User: The target is the flagellar assembly factor FliW from Clostridium: MKVTFKKGLPGLDEYKDYEIQEIEGGEEFKLLQCNEKKELGLVIISPFQVEKEYEIKITDEIIKNLSITSPEDVLVYSTVTLNSDPKKITANLRAPILINVHTGLAEQLITENEKYKIKHPIFKG

The starting nanobody, numbered sequentially along its chain, is: ELQLVESGGGLVQAGGSLTVSCAASGFIFDINAMGWSRQAPGKERELVAAILVLGLKTYADTVKGRFTISRDNAKNTLYLQMNSLKPEDTAMYYCAATKQPVNDLTTELFDYWGQGTQVTVSG

Folding the sequences together gives this model.
């Protein structure tokens, strides 16, 4: 799936065109591959796989920026930080990536919900 | 200190196969990712394949379907099986590892590097 970040990702502002790819060895995980720098990839997961009751507010600004016409057209991902200790593997639930599946437009936003952490554990020990 | 030593490079005809190996020794604990990068003359180093925790494996588009990364944890050895080799695969192949948490997959992720093994594909 081709994905375009008009504003880029924070810290990677110069790269806007990505593709979501399957990753071998884990069906819950995907690779967000940069098309402009082929060695740059981010591991991503649905935050709903981490927290089933994950809540996200789609503001009027996000609807405008991503040209959203229906809530069902929004795909949500969180970036993953990997570690050799499974208990230290985290997802950034504080800054989800929202994608309009019809336009391919995407944006990373920061939620104000304090229960979601930047380093939110994926696996409980 | 973690040390990485590559072996198995050589000359092979186009369409052929070759396996390169990387022996890890020294302080081998807390390795969060290992991978293979390559550098051809006059080109930038590129990440070819990586093996991550949970058995996750990534490949550059140029080698997907032809190359297979694997790791033997009992021997602390990383492998790259290269099939259907092309002249464009000619490069110095470097083994790499990191003990840092893996946020993104770039060559800057890797802190430990081997000295490389040459793969030359003729024809």
């Amino acid at each position: 799936m081709k994905v375009t970040f008009k504003k880029g990702l924070p810290g990677l502002d110069e790269y806007k065109d990505y593709e979501i790819q399957e990753i071998e060895g884990g069906e819950e995980f995907k690779l967000l591959q940069c098309n402009e720098k082929k060695e740059l990839g981010l591991v991503i997961i649905s935050p709903f796989q981490v927290e089933k009751e994950y809540e996200i507010k789609i503001t009027d600004e996000i609807i405008k920026n991503l040209s959203i016409t229906s809530p069902e057209d929004v795909l949500v991902y969180s970036t993953v930080t990997l570690n050799s200790d499974p208990k230290k593997i985290t997802a950034n639930l504080r800054a989800p990536i929202l994608i309009n599946v019809h336009t391919g437009l995407a944006e990373q936003l920061i939620t104000e919900n304090e229960k979601y952490k930047i380093k939110h554990p994926i696996f409980k020990g | 200190e973690l040390q990485l030593v590559e072996s198995g490079g050589g000359l092979v005809q186009a369409g052929g196969s070759l396996t390169v190996s990387c022996a890890a020794s020294g302080f081998i604990f807390d390795i969060n990712a290992m991978g293979w990068s390559r550098q051809a003359p006059g080109k930038e180093r590129e990440l070819v394949a990586a093996i991550l925790v949970l058995g996750l494996k990534t490949y550059a588009d140029t080698v997907k379907g032809r190359f297979t990364i694997s790791r033997d944890n009992a021997k602390n050895t990383l492998y790259l099986q290269m099939n259907s080799l092309k002249p464009e695969d000619t490069a110095m192949y470097y083994c790499a590892a990191t003990k840092q948490p893996v946020n993104d997959l770039t060559t800057e992720l890797f802190d430990y590097w081997g000295q490389g093994t040459q793969v030359t594909v003729s024809g």

Model: All structures and binding outcomes here are computed predictions rather than measurements.

User: Does the mutation T58L make this nanobody a better or a worse binder?

Model: Neither; predicted binding stays comparable, so the starting design remains the incumbent. Threonine and leucine at this CDR2 position both rest against target I23, and the more hydrophobic side chain brings no evident benefit.

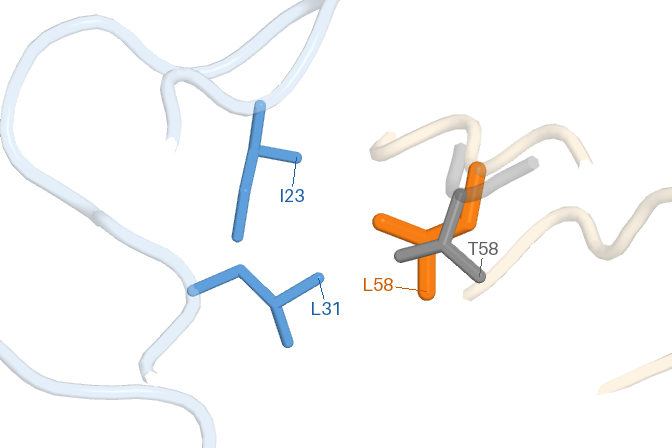
T58L is shown beside target I23 and L31, with the old side chain gray, the new one orange and target residues blue. Dashes in these pictures mark polar contacts in a single prediction; the text counts only contacts that most of the models share.

User: How do D30N and N103G together alter recognition of the target?

Model: Predicted recognition worsens sharply. In the incumbent, CDR1 residue D30 grazes target S84, while CDR3 residue N103 hydrogen-bonds to target T81. The variant has no reliable bound structure. Glycine may sacrifice that bond and loosen the loop, but either mutation could be responsible.

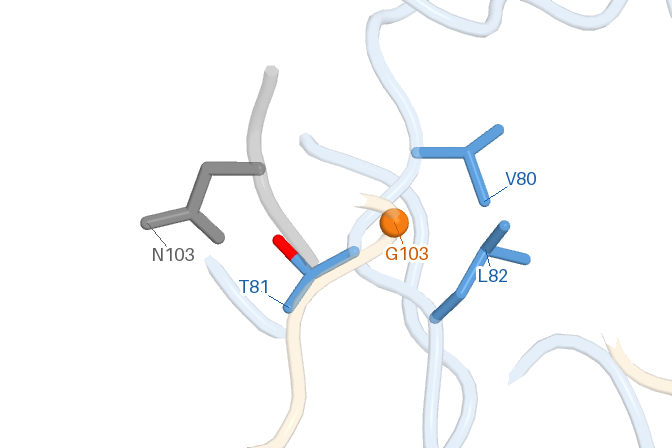
N103G is overlaid on the earlier design's pose, near target V80, T81 and L82.

User: Would L56F with N103H disrupt binding?

Model: Yes, predicted binding is severely disrupted. Binder L56 in CDR2 lies against target I23, G25 and F29, and binder N103 bonds to target T81. Both mutations introduce rings that might crowd these sites, though the variant cannot be placed with enough certainty to tell.

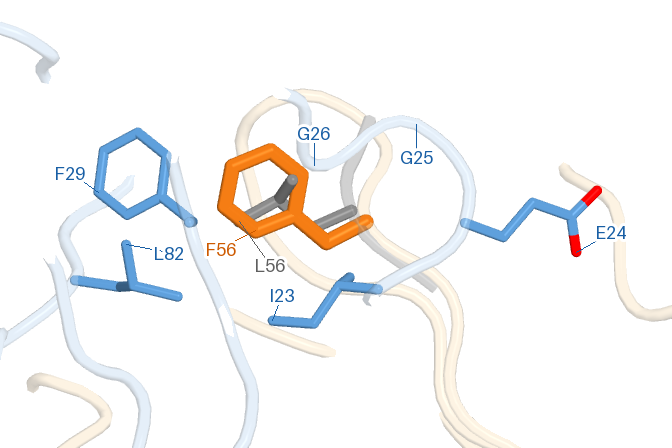
L56F is shown with target I23, G25, F29 and L82.

User: How would L54W change the interaction?

Model: It is expected to weaken it greatly. Binder L54 in CDR2 nestles among target F29, I89 and F123, a hydrophobic cluster well suited to leucine. No convincing complex emerges with tryptophan, which is plausibly too large for the space.

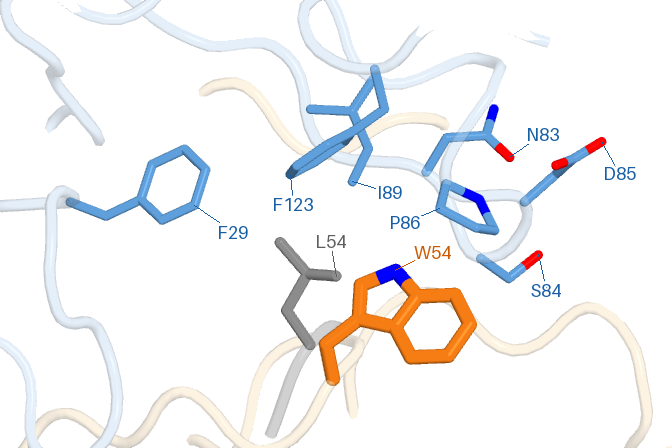
L54W is shown among target F29, I89 and F123.

User: Is the variant with V53S and T107L a stronger binder than the incumbent?

Model: Yes, it is predicted to be stronger, and both mutations carry forward. In CDR2, V53 leans on target L82, N83 and S84, whereas serine hydrogen-bonds to the backbone of target N83. In CDR3, T107 has no steady contact, and leucine just brushes target E39. Pairing a hydroxyl with the loop's polar backbone may explain the gain, but neither mutation is assessed alone.

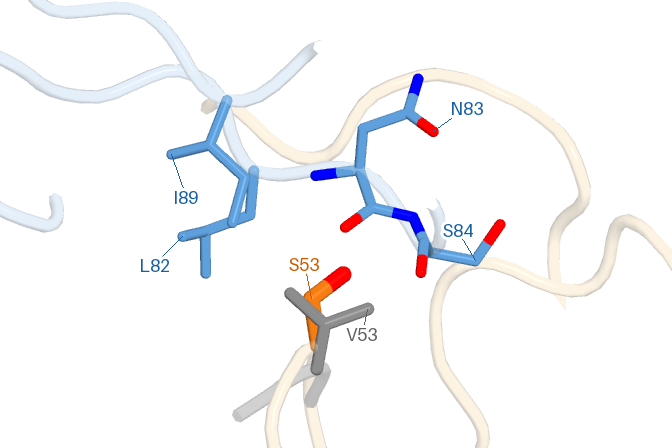
V53S is shown beside target L82, N83 and S84.

User: Do D30N and L105I make a better or a worse binder?

Model: A much worse one, by prediction. Binder D30 only skims target S84, while L105 in CDR3 forms a backbone hydrogen bond with target G41. The variant yields no trustworthy pose. D30N now appears in two poor variants, which casts suspicion on it without isolating its effect.

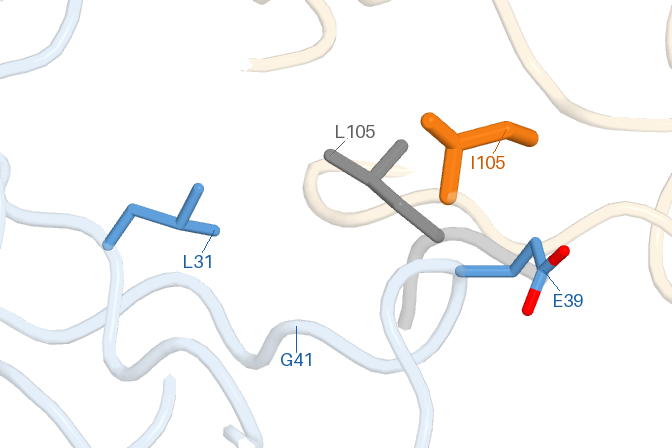
L105I is overlaid on the earlier design's pose, near target L31, E39 and G41.

User: How does L105S alter recognition?

Model: Modelled recognition becomes far worse, with no dependable bound arrangement. Serine could in principle keep the backbone bond from binder L105 to target G41, so the loss suggests that a larger hydrophobic side chain helps seat this stretch of CDR3.

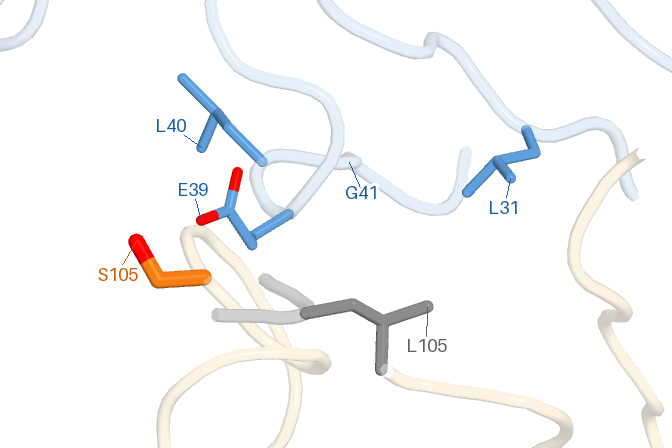
L105S is shown with target L31, E39, L40 and G41.

User: Would D104N disrupt binding?

Model: Yes, the prediction is a severe disruption. Binder D104 in CDR3 rests on target L40, and the variant has no credible placement. Asparagine removes the charge at nearly the same size, and the old contact does not explain why that is so costly here.

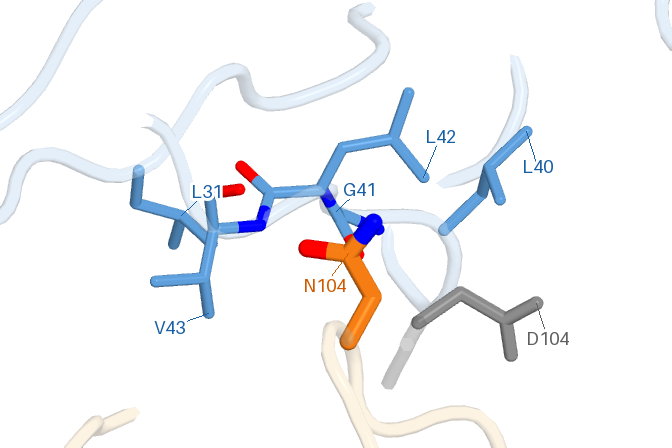
D104N is overlaid on the earlier design's pose, near target L40, G41 and L42.

User: How would F29H in the binder change the interaction?

Model: It is predicted to strengthen it, and this variant becomes the incumbent. Neither phenylalanine nor histidine at this CDR1 position touches the target consistently, so contacts do not explain the gain. An indirect effect on loop shape is possible.

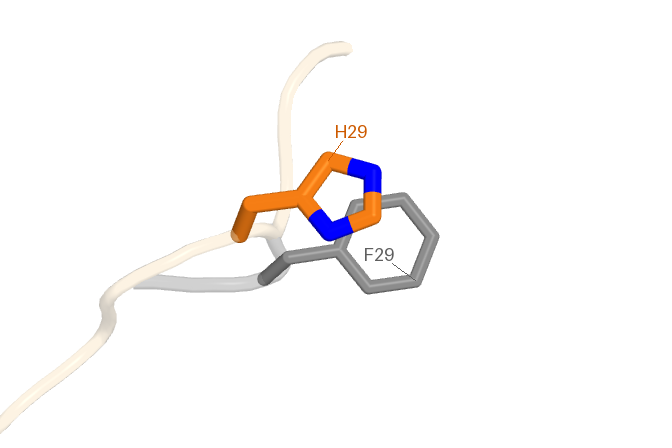
Binder mutation F29H is shown with no target residue close enough to draw.

User: Is the variant with only L105I added a stronger binder than the incumbent?

Model: Yes, computed binding is stronger, and L105I is kept. Like leucine, isoleucine touches target G41 and preserves the backbone bond to it, while binder D104 loses contact with target L42. Its β-branching may favor an extended backbone beside the target strand. The result points further toward D30N as the earlier pair's problem, although the binder now also carries F29H.

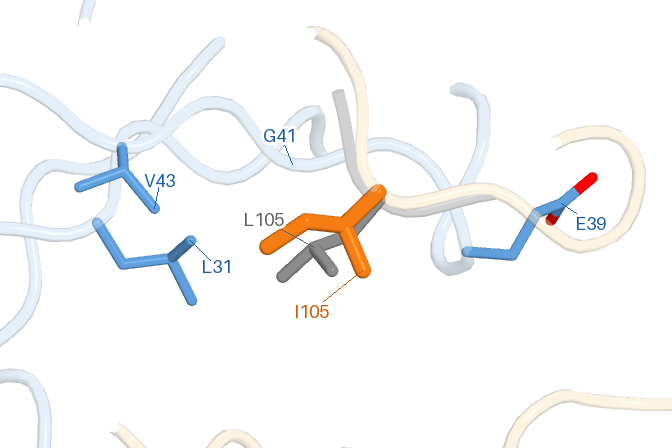
L105I is shown with target L31, E39, G41 and V43.

User: Does L56S make a better or a worse binder?

Model: A far worse one in the predictions. Binder L56 now spans target I23, G25, F29 and L82. Serine is probably too short and polar to cover this largely nonpolar patch, and no well-defined complex results.

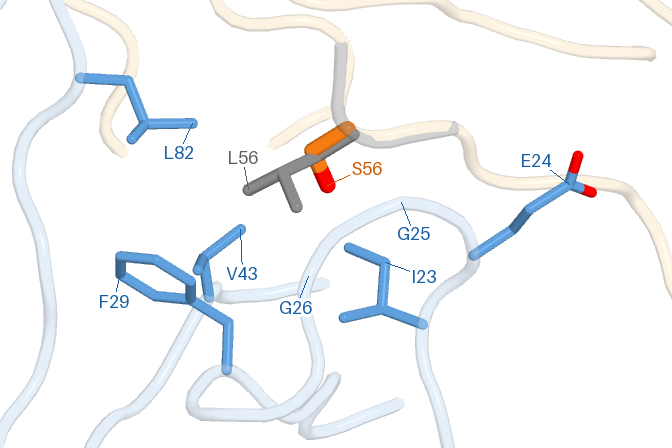
L56S is overlaid on the earlier design's pose, near target I23, G25, F29 and L82.

User: How do V102Y and N103S alter recognition?

Model: Predicted recognition worsens. In CDR3, tyrosine retains valine's backbone bond and packing with target L82, but serine trades the hydrogen bond to target T81 for glancing contacts. Elsewhere, binder N32, S53 and L54 gain packing against target S84, L82 and P86, respectively, while binder L56 loses target L82. The lost contacts may outweigh the new ones, but the two mutations' effects cannot be separated.

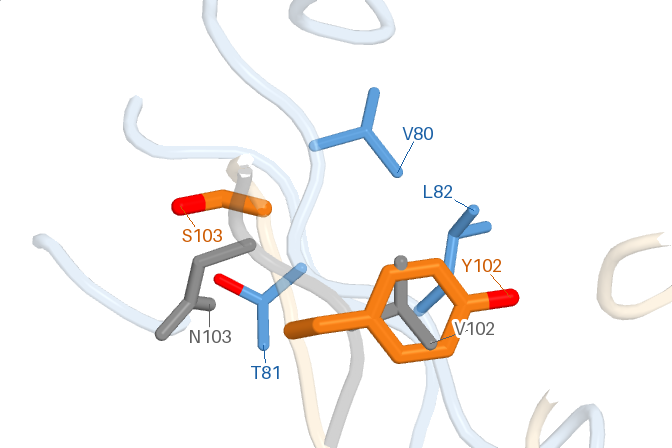
V102Y and N103S are shown beside target V80, T81 and L82.

User: Would S53T with D104N disrupt binding?

Model: No, modelled binding looks undisturbed, and the incumbent stays. Binder T53 keeps the bond to the backbone of target N83 and adds packing against target N83 and S84. Binder N104 rests on target L40, as aspartate does. The earlier cost of D104N thus seems to depend on context, and S53T, F29H or L105I could be cushioning it.

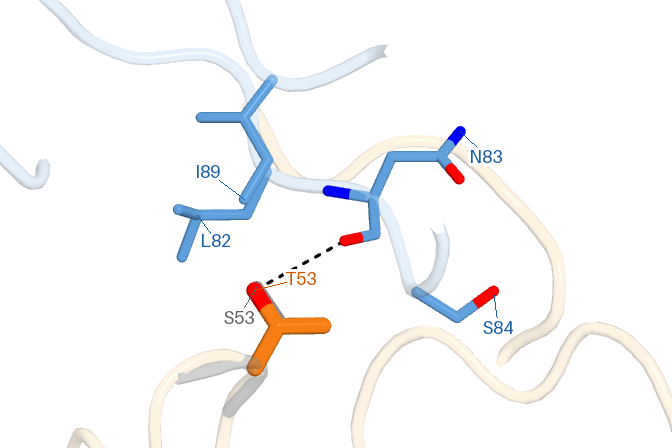
S53T is shown beside target L82, N83 and S84.

User: How would D111S change the interaction?

Model: It likely wouldn't change it, according to the prediction, and the mutation is not kept. Neither residue at this CDR3 position makes a lasting target contact, which fits the charge being dispensable.

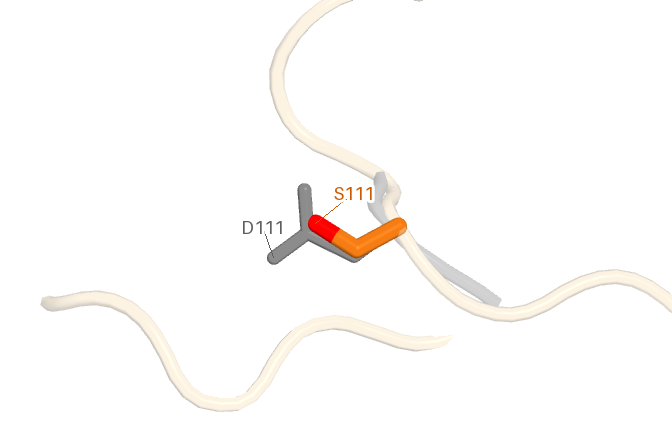
D111S is shown with no target residue near enough to draw.

User: Is the L52I variant a stronger binder than the incumbent?

Model: No, it is predicted to be far weaker. Both isomers at this CDR2 position contact target L82, though binder I105 loses its packing against target G41. Moving the branch closer to the backbone might shift neighboring loops, but the small contact change hardly explains so large a drop.

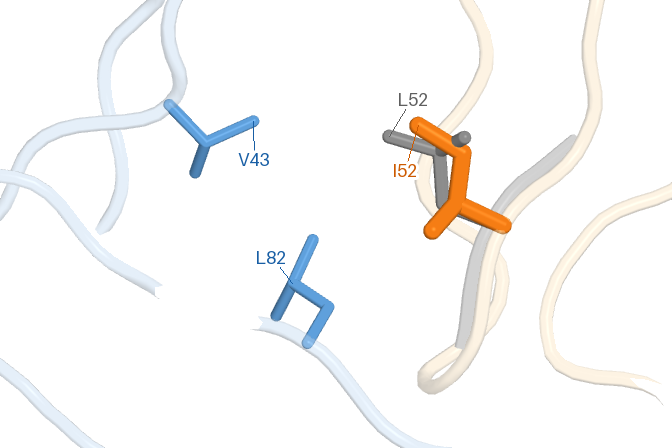
L52I is shown with target V43 and L82.

User: Does L56Y make a better or a worse binder?

Model: A much worse one is expected, and its position on the target is uncertain. Tyrosine probably overfills the site that leucine occupies against target I23, G25, F29 and L82. Together with the serine and phenylalanine variants, this suggests a need for a medium-sized aliphatic side chain.

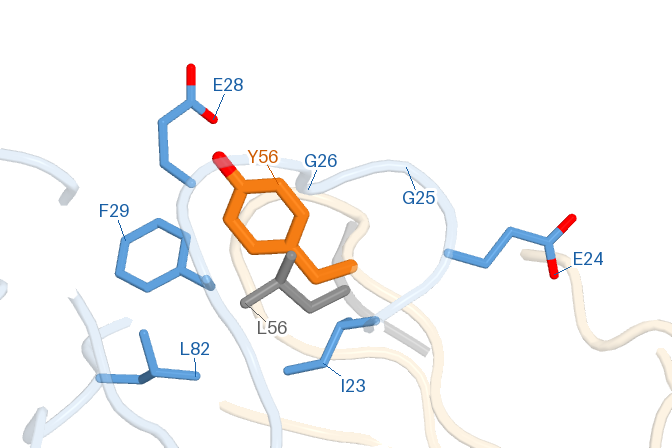
L56Y is shown among target I23, G25, F29 and L82.

User: How does K57Y alter recognition?

Model: Computed recognition deteriorates greatly. Binder K57 in CDR2 engages target E24 through a backbone hydrogen bond, packing and a salt bridge. Tyrosine cannot supply the positive charge, which may be why the variant settles into no reliable pose.

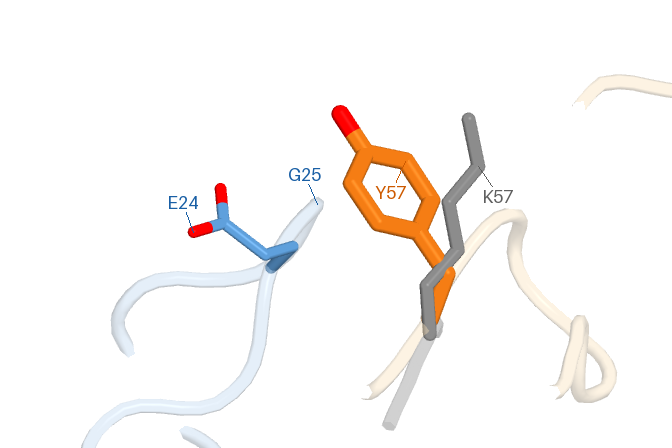
K57Y is shown beside target E24 and G25.

User: Would N103S with D104I disrupt binding?

Model: No, the pair enhances predicted binding, and both mutations are kept. Binder S103 preserves the hydrogen bond to target T81 here, unlike in the variant with V102Y. Where binder D104 reaches only target L40, isoleucine meets target L12, L40 and L42. Binder E108 also gains a salt bridge to target K37. Replacing a charge with a hydrocarbon among leucines is a plausible source of the gain, though D104I is not assessed alone.

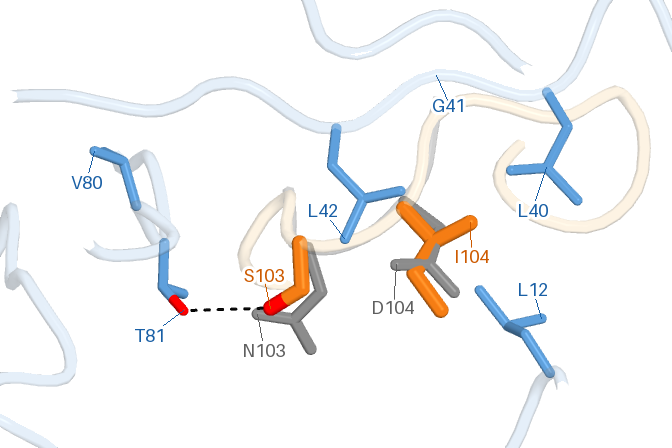
N103S and D104I are shown with target L12, L40, L42 and T81.

User: Which design is best overall?

Model: The one carrying F29H, V53S, N103S, D104I, L105I and T107L. It has a confidently modelled interface and is predicted to bind far better than the start.

Its sequence is: ELQLVESGGGLVQAGGSLTVSCAASGFIHDINAMGWSRQAPGKERELVAAILSLGLKTYADTVKGRFTISRDNAKNTLYLQMNSLKPEDTAMYYCAATKQPVSIITLELFDYWGQGTQVTVSG

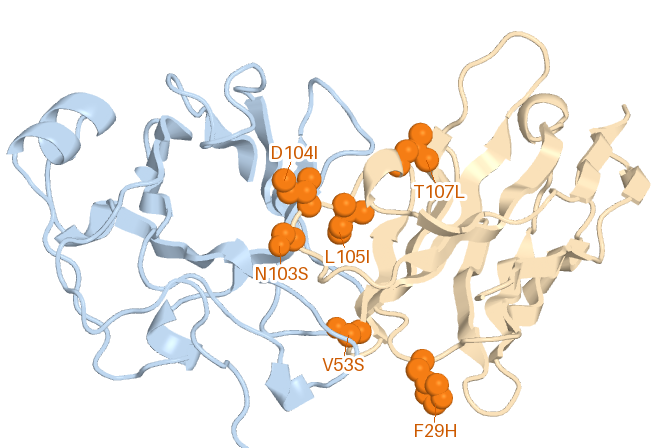
The final complex is shown with the target pale blue, the binder pale orange and the side chains that differ from the start as orange spheres.

User: What does this target want from a binder?

Model: The predictions favor closely fitted aliphatic side chains bordered by polar contacts. In binder CDR2, that means leucine at 52 against target L82, at 54 among target F29, I89 and F123, and at 56 across target I23, G25, F29 and L82. A small hydroxyl residue at binder 53 bonds to the backbone of target N83, and lysine at 57 complements target E24. In CDR1, the unvaried N32 hydrogen-bonds to target S84.

In CDR3, the favored design has backbone bonds from binder 102 and 105 to target L82 and G41, respectively. It also has a small polar residue at 103 bonding to target T81, isoleucine at 104 facing the target's leucines, and isoleucine at 105. Binder E108 and framework residue D61 form salt bridges with target K37 and K38, though neither is varied.

The predictions argue against bulky aromatics at binder 54 and 56, serine at 56 or 105, isoleucine at 52 and tyrosine at 57. D30N, V102Y, N103G and N103H warrant caution, although each appears only alongside another mutation.